User: The target is the bacterial protein Darcynin 2: MNIIQIVLLEFYPSWLALPRERRRAYAQGLEEIIAKHPDVKVRFCDSEAFPGSNFTDFLICETENLKSYHFMWEEIRDSTPYTQGYFKIKDVIMGAENAFQSYEKENLNL

The starting binder is a nanobody, numbered sequentially along its chain: EVQLVESGGGLVQAGGSLRLFCAASGFTDTTPIVSWLRQAPGKRREWVALISTDGNTKYADSVKDRFTISRDNAKNTVSLQMNSLKPEDTAIYFCARMVKDDDGWFGDLEFYWGQGTQVTVSS

Backbone model:
Amino acid sequence: MNIIQIVLLEFYPSWLALPRERRRAYAQGLEEIIAKHPDVKVRFCDSEAFPGSNFTDFLICETENLKSYHFMWEEIRDSTPYTQGYFKIKDVIMGAENAFQSYEKENLNL
Amino acid sequence: EVQLVESGGGLVQAGGSLRLFCAASGFTDTTPIVSWLRQAPGKRREWVALISTDGNTKYADSVKDRFTISRDNAKNTVSLQMNSLKPEDTAIYFCARMVKDDDGWFGDLEFYWGQGTQVTVSS
Repeated sequence: MNIIQIVLLEFYPSWLALPRERRRAYAQGLEEIIAKHPDVKVRFCDSEAFPGSNFTDFLICETENLKSYHFMWEEIRDSTPYTQGYFKIKDVIMGAENAFQSYEKENLNL
Repeated sequence: EVQLVESGGGLVQAGGSLRLFCAASGFTDTTPIVSWLRQAPGKRREWVALISTDGNTKYADSVKDRFTISRDNAKNTVSLQMNSLKPEDTAIYFCARMVKDDDGWFGDLEFYWGQGTQVTVSS
């Protein structure tokens, strides 16, 4: 069963104050962490240009293996850009893709 | 069309060596991050090693000092040299290639998988 996670992020002004080359190096380090968990698909979306947002960015994550998602985030939370407080998780929305349809097909033979 | 193919698996006695290859075709340009993962029977898939876009390498604790990941840009291949093999290294080994769609911040991160190659280490 595929689980979708929408992870709302806030990148603080202290992140933007870093030199661009420093931000790129931190981003590469985070991408390397994600690359250790390839059964978690990750898409990054910038939200700052859209009115009404109380977050700056969000990720769309997908996996059939929640343990891989959890371990990926454990490693991200241990990383320097997170521990220095350059961004934080604001909220997480999780859901199972097509769970109602799977129930009808598998349990009710519909 | 993009394709990843693992090769080099086989049967080897404990203490022996194997070299795995991950050959890529159909991918455009930028040097990707490539990971090796493995899955033993009845166990979850685990990460083994990666080589980053700048050639930096990282290894799982269980394989460090025994395995070496490397990239050959001329052949568009990534290899995993496995030395001092142990029975617990027995698994199907997969390569996973993470590519970014553009040069932007993180970008859209896409993973491509090979079919895997079997490594069996007998005692």

Where does it sit?

Advisor: Mainly along the target helix spanning Ala27 to Lys36 and over the loop residue Pro38, with the binder's CDR3 reaching a target strand at Phe44. Every structure and outcome here reflects a computed view of the interface rather than a laboratory measurement.

User: Binder Ser35 hydrogen-bonds to the backbone of target Ala35, and binder Leu50 rests against target Glu32 and Lys36. Do Ser35→Ile and Leu50→Lys weaken or strengthen the association?

Advisor: They weaken it greatly in the prediction, leaving no reliable placement from which to read contacts. Either substitution could be responsible.

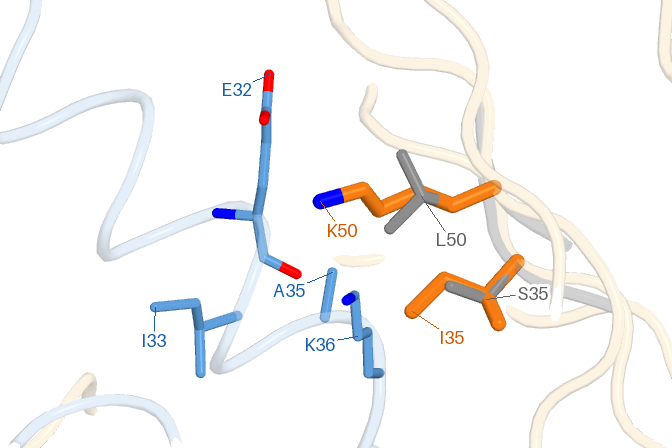
Ser35→Ile and Leu50→Lys are overlaid on the earlier pose, old side chains gray and new orange, with target Glu32, Ile33, Ala35 and Lys36 blue. Each close-up shows one of several predicted models, with close polar atoms joined by dashes; the text counts only contacts that most of the models share.

User: Binder Asp54 hydrogen-bonds to target Gln28 near the like-charged Glu32, while binder Asp108 grazes target Arg43 and Phe44. Is binding increased, decreased or unchanged by Asp54→Ser with Asp108→Val?

Advisor: Essentially unchanged, as modelled. Val108 leans on target Arg43, but Ser54 has no lasting contact and binder Ser52 loses its hydrogen bond to target Glu32. Gains and losses may cancel.

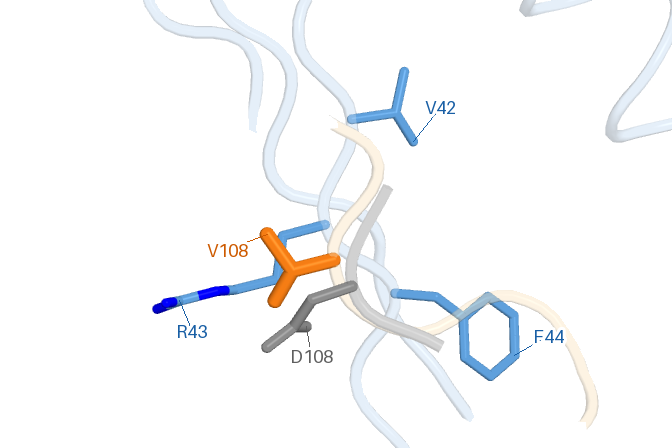
Asp108→Val is shown beside target Val42, Arg43 and Phe44.

User: In CDR3, Met98 touches target Glu31 and Ala35, and Phe106 touches target Ala27, Leu30, Glu31 and Phe44. What do Met98→Glu and Phe106→Val do to the interaction?

Advisor: Nothing notable; the predicted interaction holds. Both positions shed nearly all their contacts, but binder Glu110 gains a salt bridge to target Lys41, which may compensate.

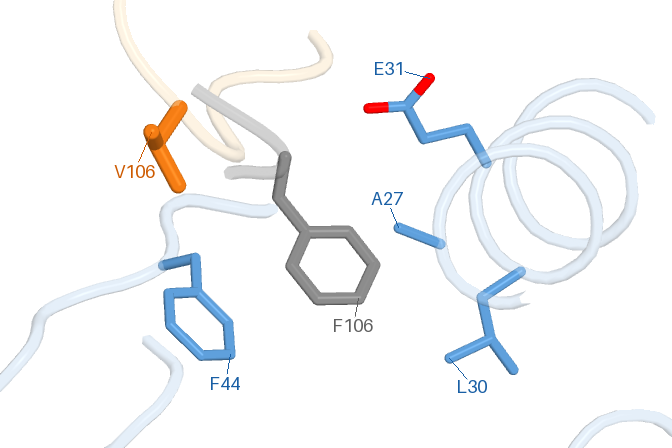
Phe106→Val is shown with target Ala27, Leu30, Glu31 and Phe44.

User: Binder Phe111 covers target Ile34, Ala35 and Pro38. Does Phe111→Val damage binding?

Advisor: It doesn't; computed binding is stable. Valine keeps only the proline contact, suggesting the full ring is dispensable.

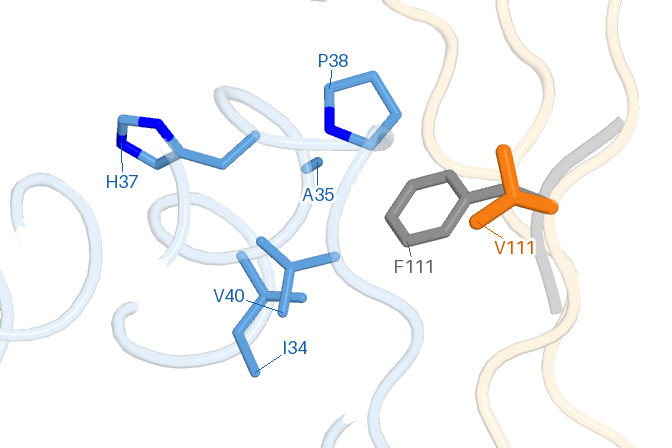
Phe111→Val is shown with target Ile34, Ala35 and Pro38.

User: Does the binder do better with Leu50→Phe, against target Glu32 and Lys36, plus Phe111→Ile, over target Ile34, Ala35 and Pro38?

Advisor: No, predicted binding is far worse, with no dependable pose. Since position 111 tolerates valine, the likelier cause is a rigid ring crowding the helix at position 50, though this round doesn't isolate it.

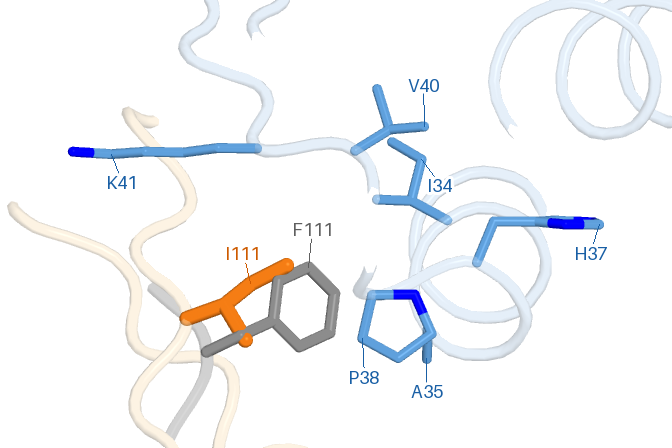
Phe111→Ile is shown with target Ile34, Ala35 and Pro38.

User: Binder Ala96 touches target Pro38, as Phe111 does. Do Ala96→Lys and Phe111→Leu weaken or strengthen the association?

Advisor: They are predicted to weaken it sharply, and the binder's position becomes uncertain. A long, charged lysine plausibly fits poorly against proline, although the leucine may contribute.

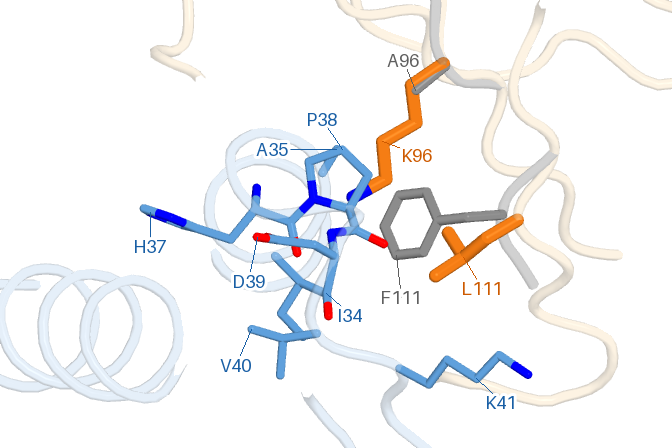
Ala96→Lys and Phe111→Leu are overlaid on the earlier pose near target Ile34, Ala35 and Pro38.

User: Classify the effect of Leu50→Lys alone, replacing the CDR2 leucine against target Glu32 and Lys36.

Advisor: Predicted binding is greatly decreased, again without a trustworthy pose. This substitution could account for the first round by itself. Despite the nearby glutamate, the spot seems to prefer nonpolar contact with the carbon stems of the target's charged side chains.

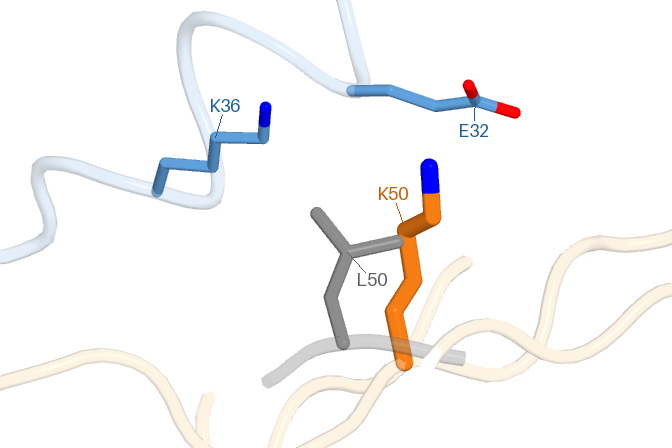
Leu50→Lys is shown with target Glu32 and Lys36.

User: Binder Thr53 brushes target Gln28, to which binder Asp54 hydrogen-bonds. What do Thr53→Asn and Asp54→Tyr do?

Advisor: Little; the modelled interaction holds. Asn53 takes over the hydrogen bond and Tyr54 lies against the same glutamine, perhaps offsetting the loss of binder Ser52's bond to target Glu32.

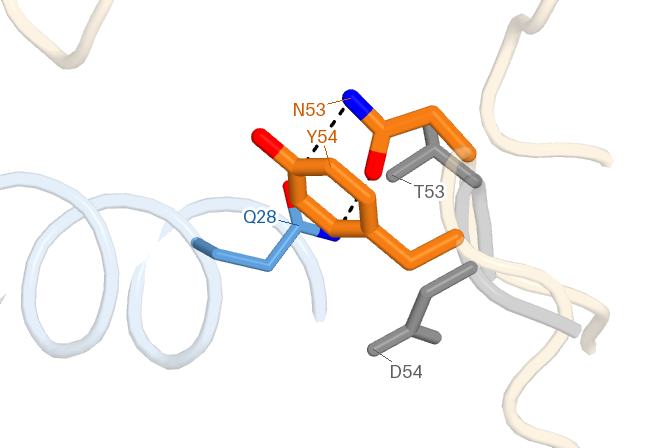
Thr53→Asn and Asp54→Tyr are shown with target Gln28.

User: Binder Ser35 and Phe111 both meet target Ala35, by hydrogen bonding and packing respectively. Assess whether Ser35→Leu with Phe111→Tyr damages binding.

Advisor: It does; predicted binding suffers. Leu35 touches target Ala35, and Tyr111 hydrogen-bonds to the target backbone at Ile34 and Ala35. However, binder Ile33 and Ala96 lose contact with target Ala35 and Pro38 respectively, so the added bulk may displace its neighbours. The starting sequence remains the best design so far.

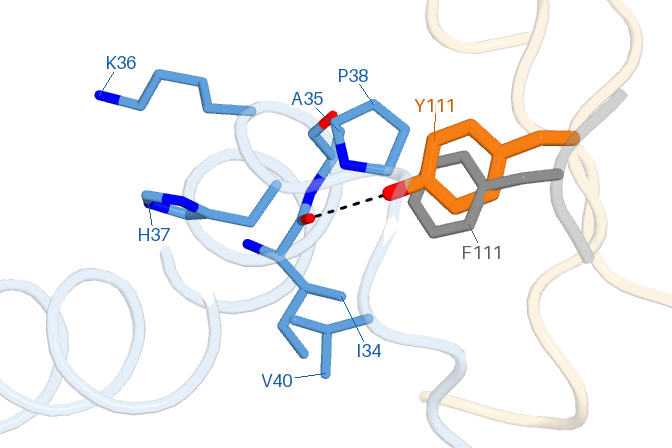
Phe111→Tyr is shown with target Ile34, Ala35 and Pro38.

User: Binder Asp108 skims target Arg43 and Phe44, and binder Leu109 contacts target Glu31 and Ile34. Is binding better with Asp108→Thr and Leu109→Tyr?

Advisor: Yes, predicted binding is better, and both carry forward. Thr108 rests on target Arg43. Tyr109 keeps leucine's contacts, hydrogen-bonds to target Glu31 and reaches target Val42. Backbone hydrogen bonds join binder Tyr109 and Gly107 to target Val42 and Phe44, suggesting that CDR3 now pairs with the strand's edge.

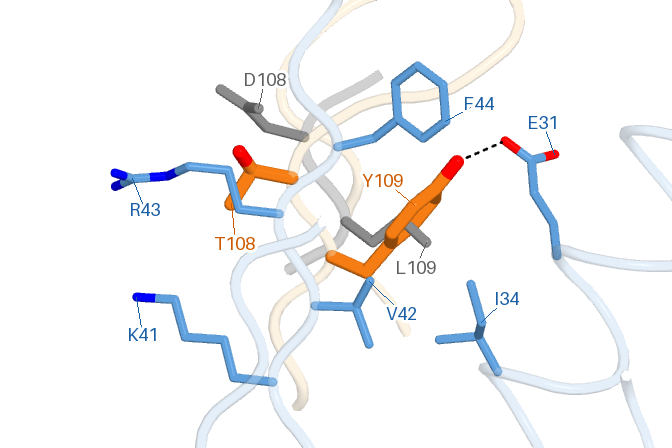
Asp108→Thr and Leu109→Tyr are shown with target Glu31, Ile34, Val42, Arg43 and Phe44.

User: Binder Gly55 has no stable contact, while binder Trp105 now lies against target Arg20, Arg23 and Arg24. Do Gly55→Asp and Trp105→Asp weaken or strengthen the association?

Advisor: They strengthen the computed association, and both are kept. Asp105 forms a salt bridge with target Arg23, makes a backbone hydrogen bond to target Arg24 and touches target Ala27. Binder Phe106 also reaches target Phe11. An acid suits this positive patch and Asp55 stays unengaged, but the pair's effects aren't separated.

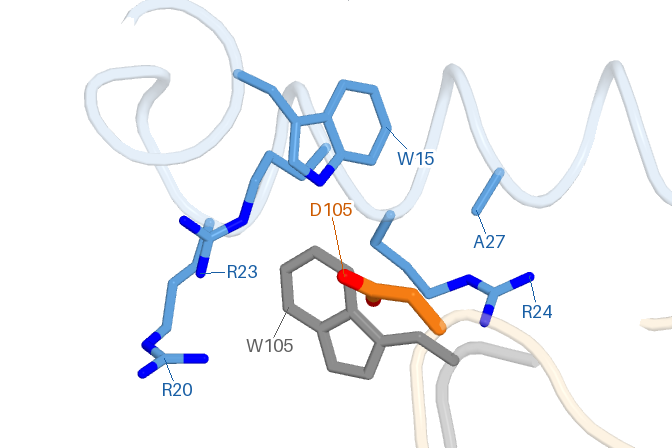
Trp105→Asp is shown with target Arg20, Arg23, Arg24 and Ala27.

User: Binder Ala96 sits against target Pro38. How would you classify the effect of Ala96→Val?

Advisor: Predicted binding is increased, so it joins the best design so far. Valine meets the same proline, probably filling the space more snugly, even though binder Ser35 loses its hydrogen bond.

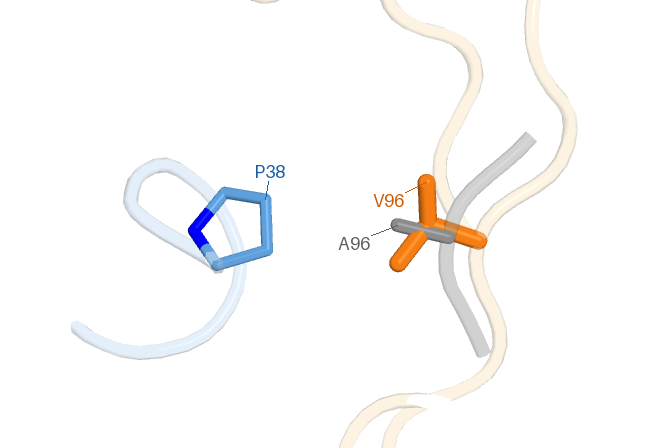
Ala96→Val is shown with target Pro38.

User: Binder Lys58 forms a salt bridge with target Glu32. Say what Lys58→His does.

Advisor: Nothing notable in the prediction, so lysine stays. Histidine hydrogen-bonds to the same glutamate, apparently an adequate replacement for the charge pair.

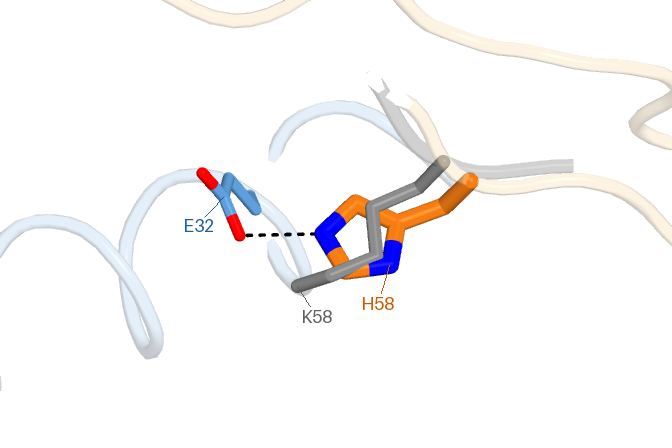
Lys58→His is shown with target Glu32.

User: Binder Ser35 now only grazes target Ala35, as binder Thr53 does target Gln28. Do Ser35→Tyr and Thr53→Arg damage binding?

Advisor: They do; modelled binding suffers badly. Arg53 remains peripheral, while Tyr35 hydrogen-bonds to the backbone of target Ala35 and presses on target Pro38. Binder Ile33, Leu50 and Val96 each lose a contact, as if the ring wedges the surfaces apart.

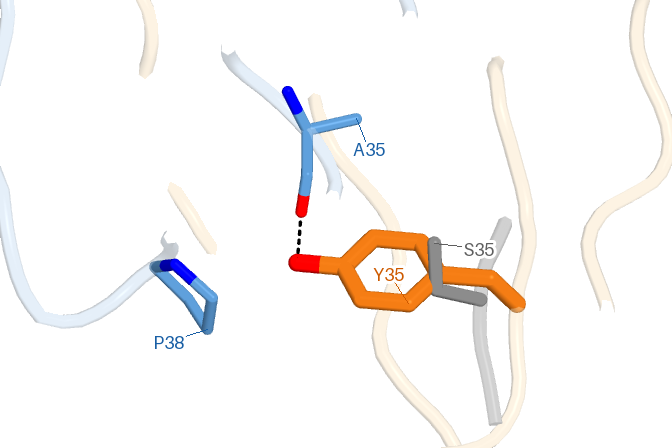
Ser35→Tyr is shown with target Ala35 and Pro38.

User: Binder Met98 touches target Glu31, Ile34 and Ala35, and binder Tyr109 engages target Glu31, Ile34 and Val42. Is binding better with Met98→Arg and Tyr109→Asn?

Advisor: No, it is predicted to be far worse. Arg98 gains a salt bridge to target Glu31 but gives up methionine's packing. Asn109 keeps the backbone pairing and its contact with target Ile34, yet loses target Glu31. One charge pair apparently cannot replace so much close contact.

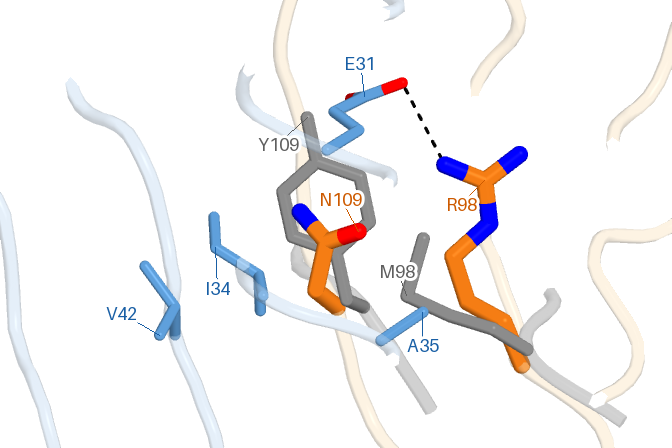
Met98→Arg and Tyr109→Asn are shown with target Glu31, Ile34, Ala35 and Val42.

User: Binder Thr108 leans on target Arg43, and binder Tyr109 spans target Glu31, Ile34 and Val42. Do the reversions Thr108→Asp and Tyr109→Leu weaken or strengthen the association?

Advisor: They weaken it, as computed. Asp108 forms a salt bridge with target Arg43, but tyrosine's hydrogen bond to target Glu31 disappears, as does binder Gly107's backbone pairing with target Phe44. Those losses seem to outweigh the gain.

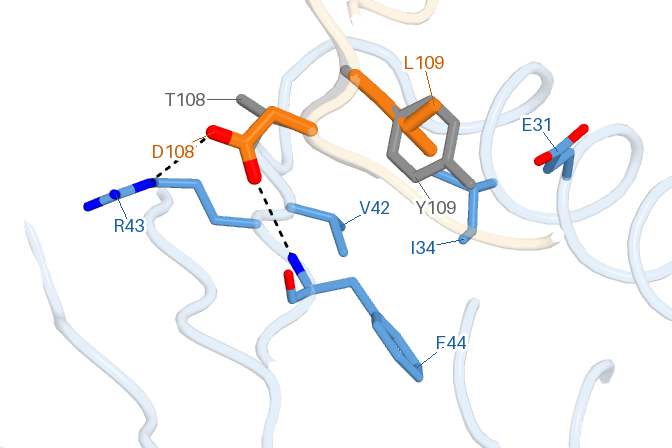
Thr108→Asp and Tyr109→Leu are shown with target Glu31, Ile34, Val42, Arg43 and Phe44.

User: Binder Val34 makes no consistent contact, and binder Thr108 meets target Arg43. Classify the effect of Val34→Thr with Thr108→Val.

Advisor: Expected binding is about unchanged, and neither is kept. Valine, shaped like threonine, meets the same arginine, so the hydroxyl at 108 appears unnecessary.

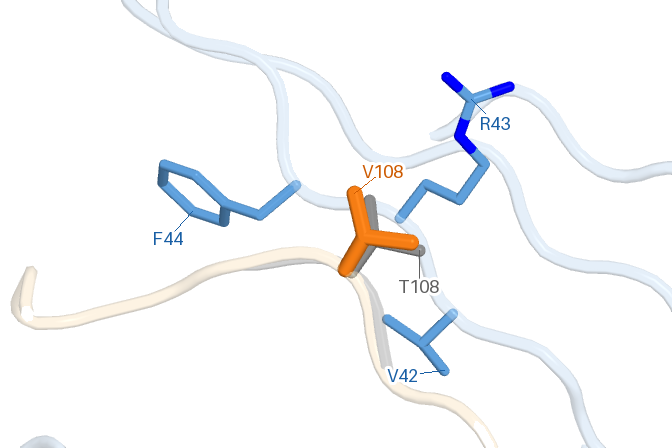
Thr108→Val is shown with target Val42, Arg43 and Phe44.

User: Which design is best overall?

Advisor: The one carrying Gly55→Asp, Ala96→Val, Trp105→Asp, Asp108→Thr and Leu109→Tyr, which has a confidently modelled interface and is predicted to bind far better than the start: EVQLVESGGGLVQAGGSLRLFCAASGFTDTTPIVSWLRQAPGKRREWVALISTDDNTKYADSVKDRFTISRDNAKNTVSLQMNSLKPEDTAIYFCVRMVKDDDGDFGTYEFYWGQGTQVTVSS

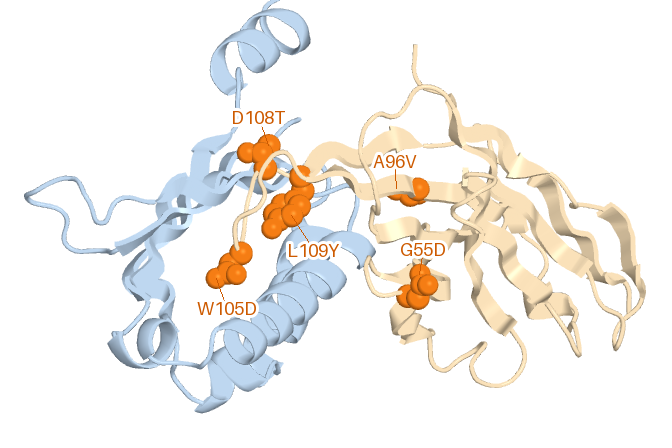
The whole complex shows the target pale blue and the binder pale orange, with substituted side chains as orange spheres.

User: What does this target want from a binder?

Advisor: The predictions favor a CDR3 that covers the helix while pairing with the strand at target Val42 and Phe44. They prefer binder Tyr109 reaching target Glu31, with threonine or valine at 108, and binder Asp105 beside target Arg23, though those gains come from paired substitutions. At binder position 96, valine against target Pro38 helps on its own.

They also favor keeping binder Leu50 against target Glu32 and Lys36, and a small residue at binder position 35. Binder positions 54, 58, 106 and 111 tolerate some change. They argue against lysine at binder position 50 and, less directly, against phenylalanine there, lysine at 96, bulk at 35, and Arg98 combined with Asn109. Here, an added salt bridge or hydrogen bond brings no predicted gain when it costs the surrounding packing.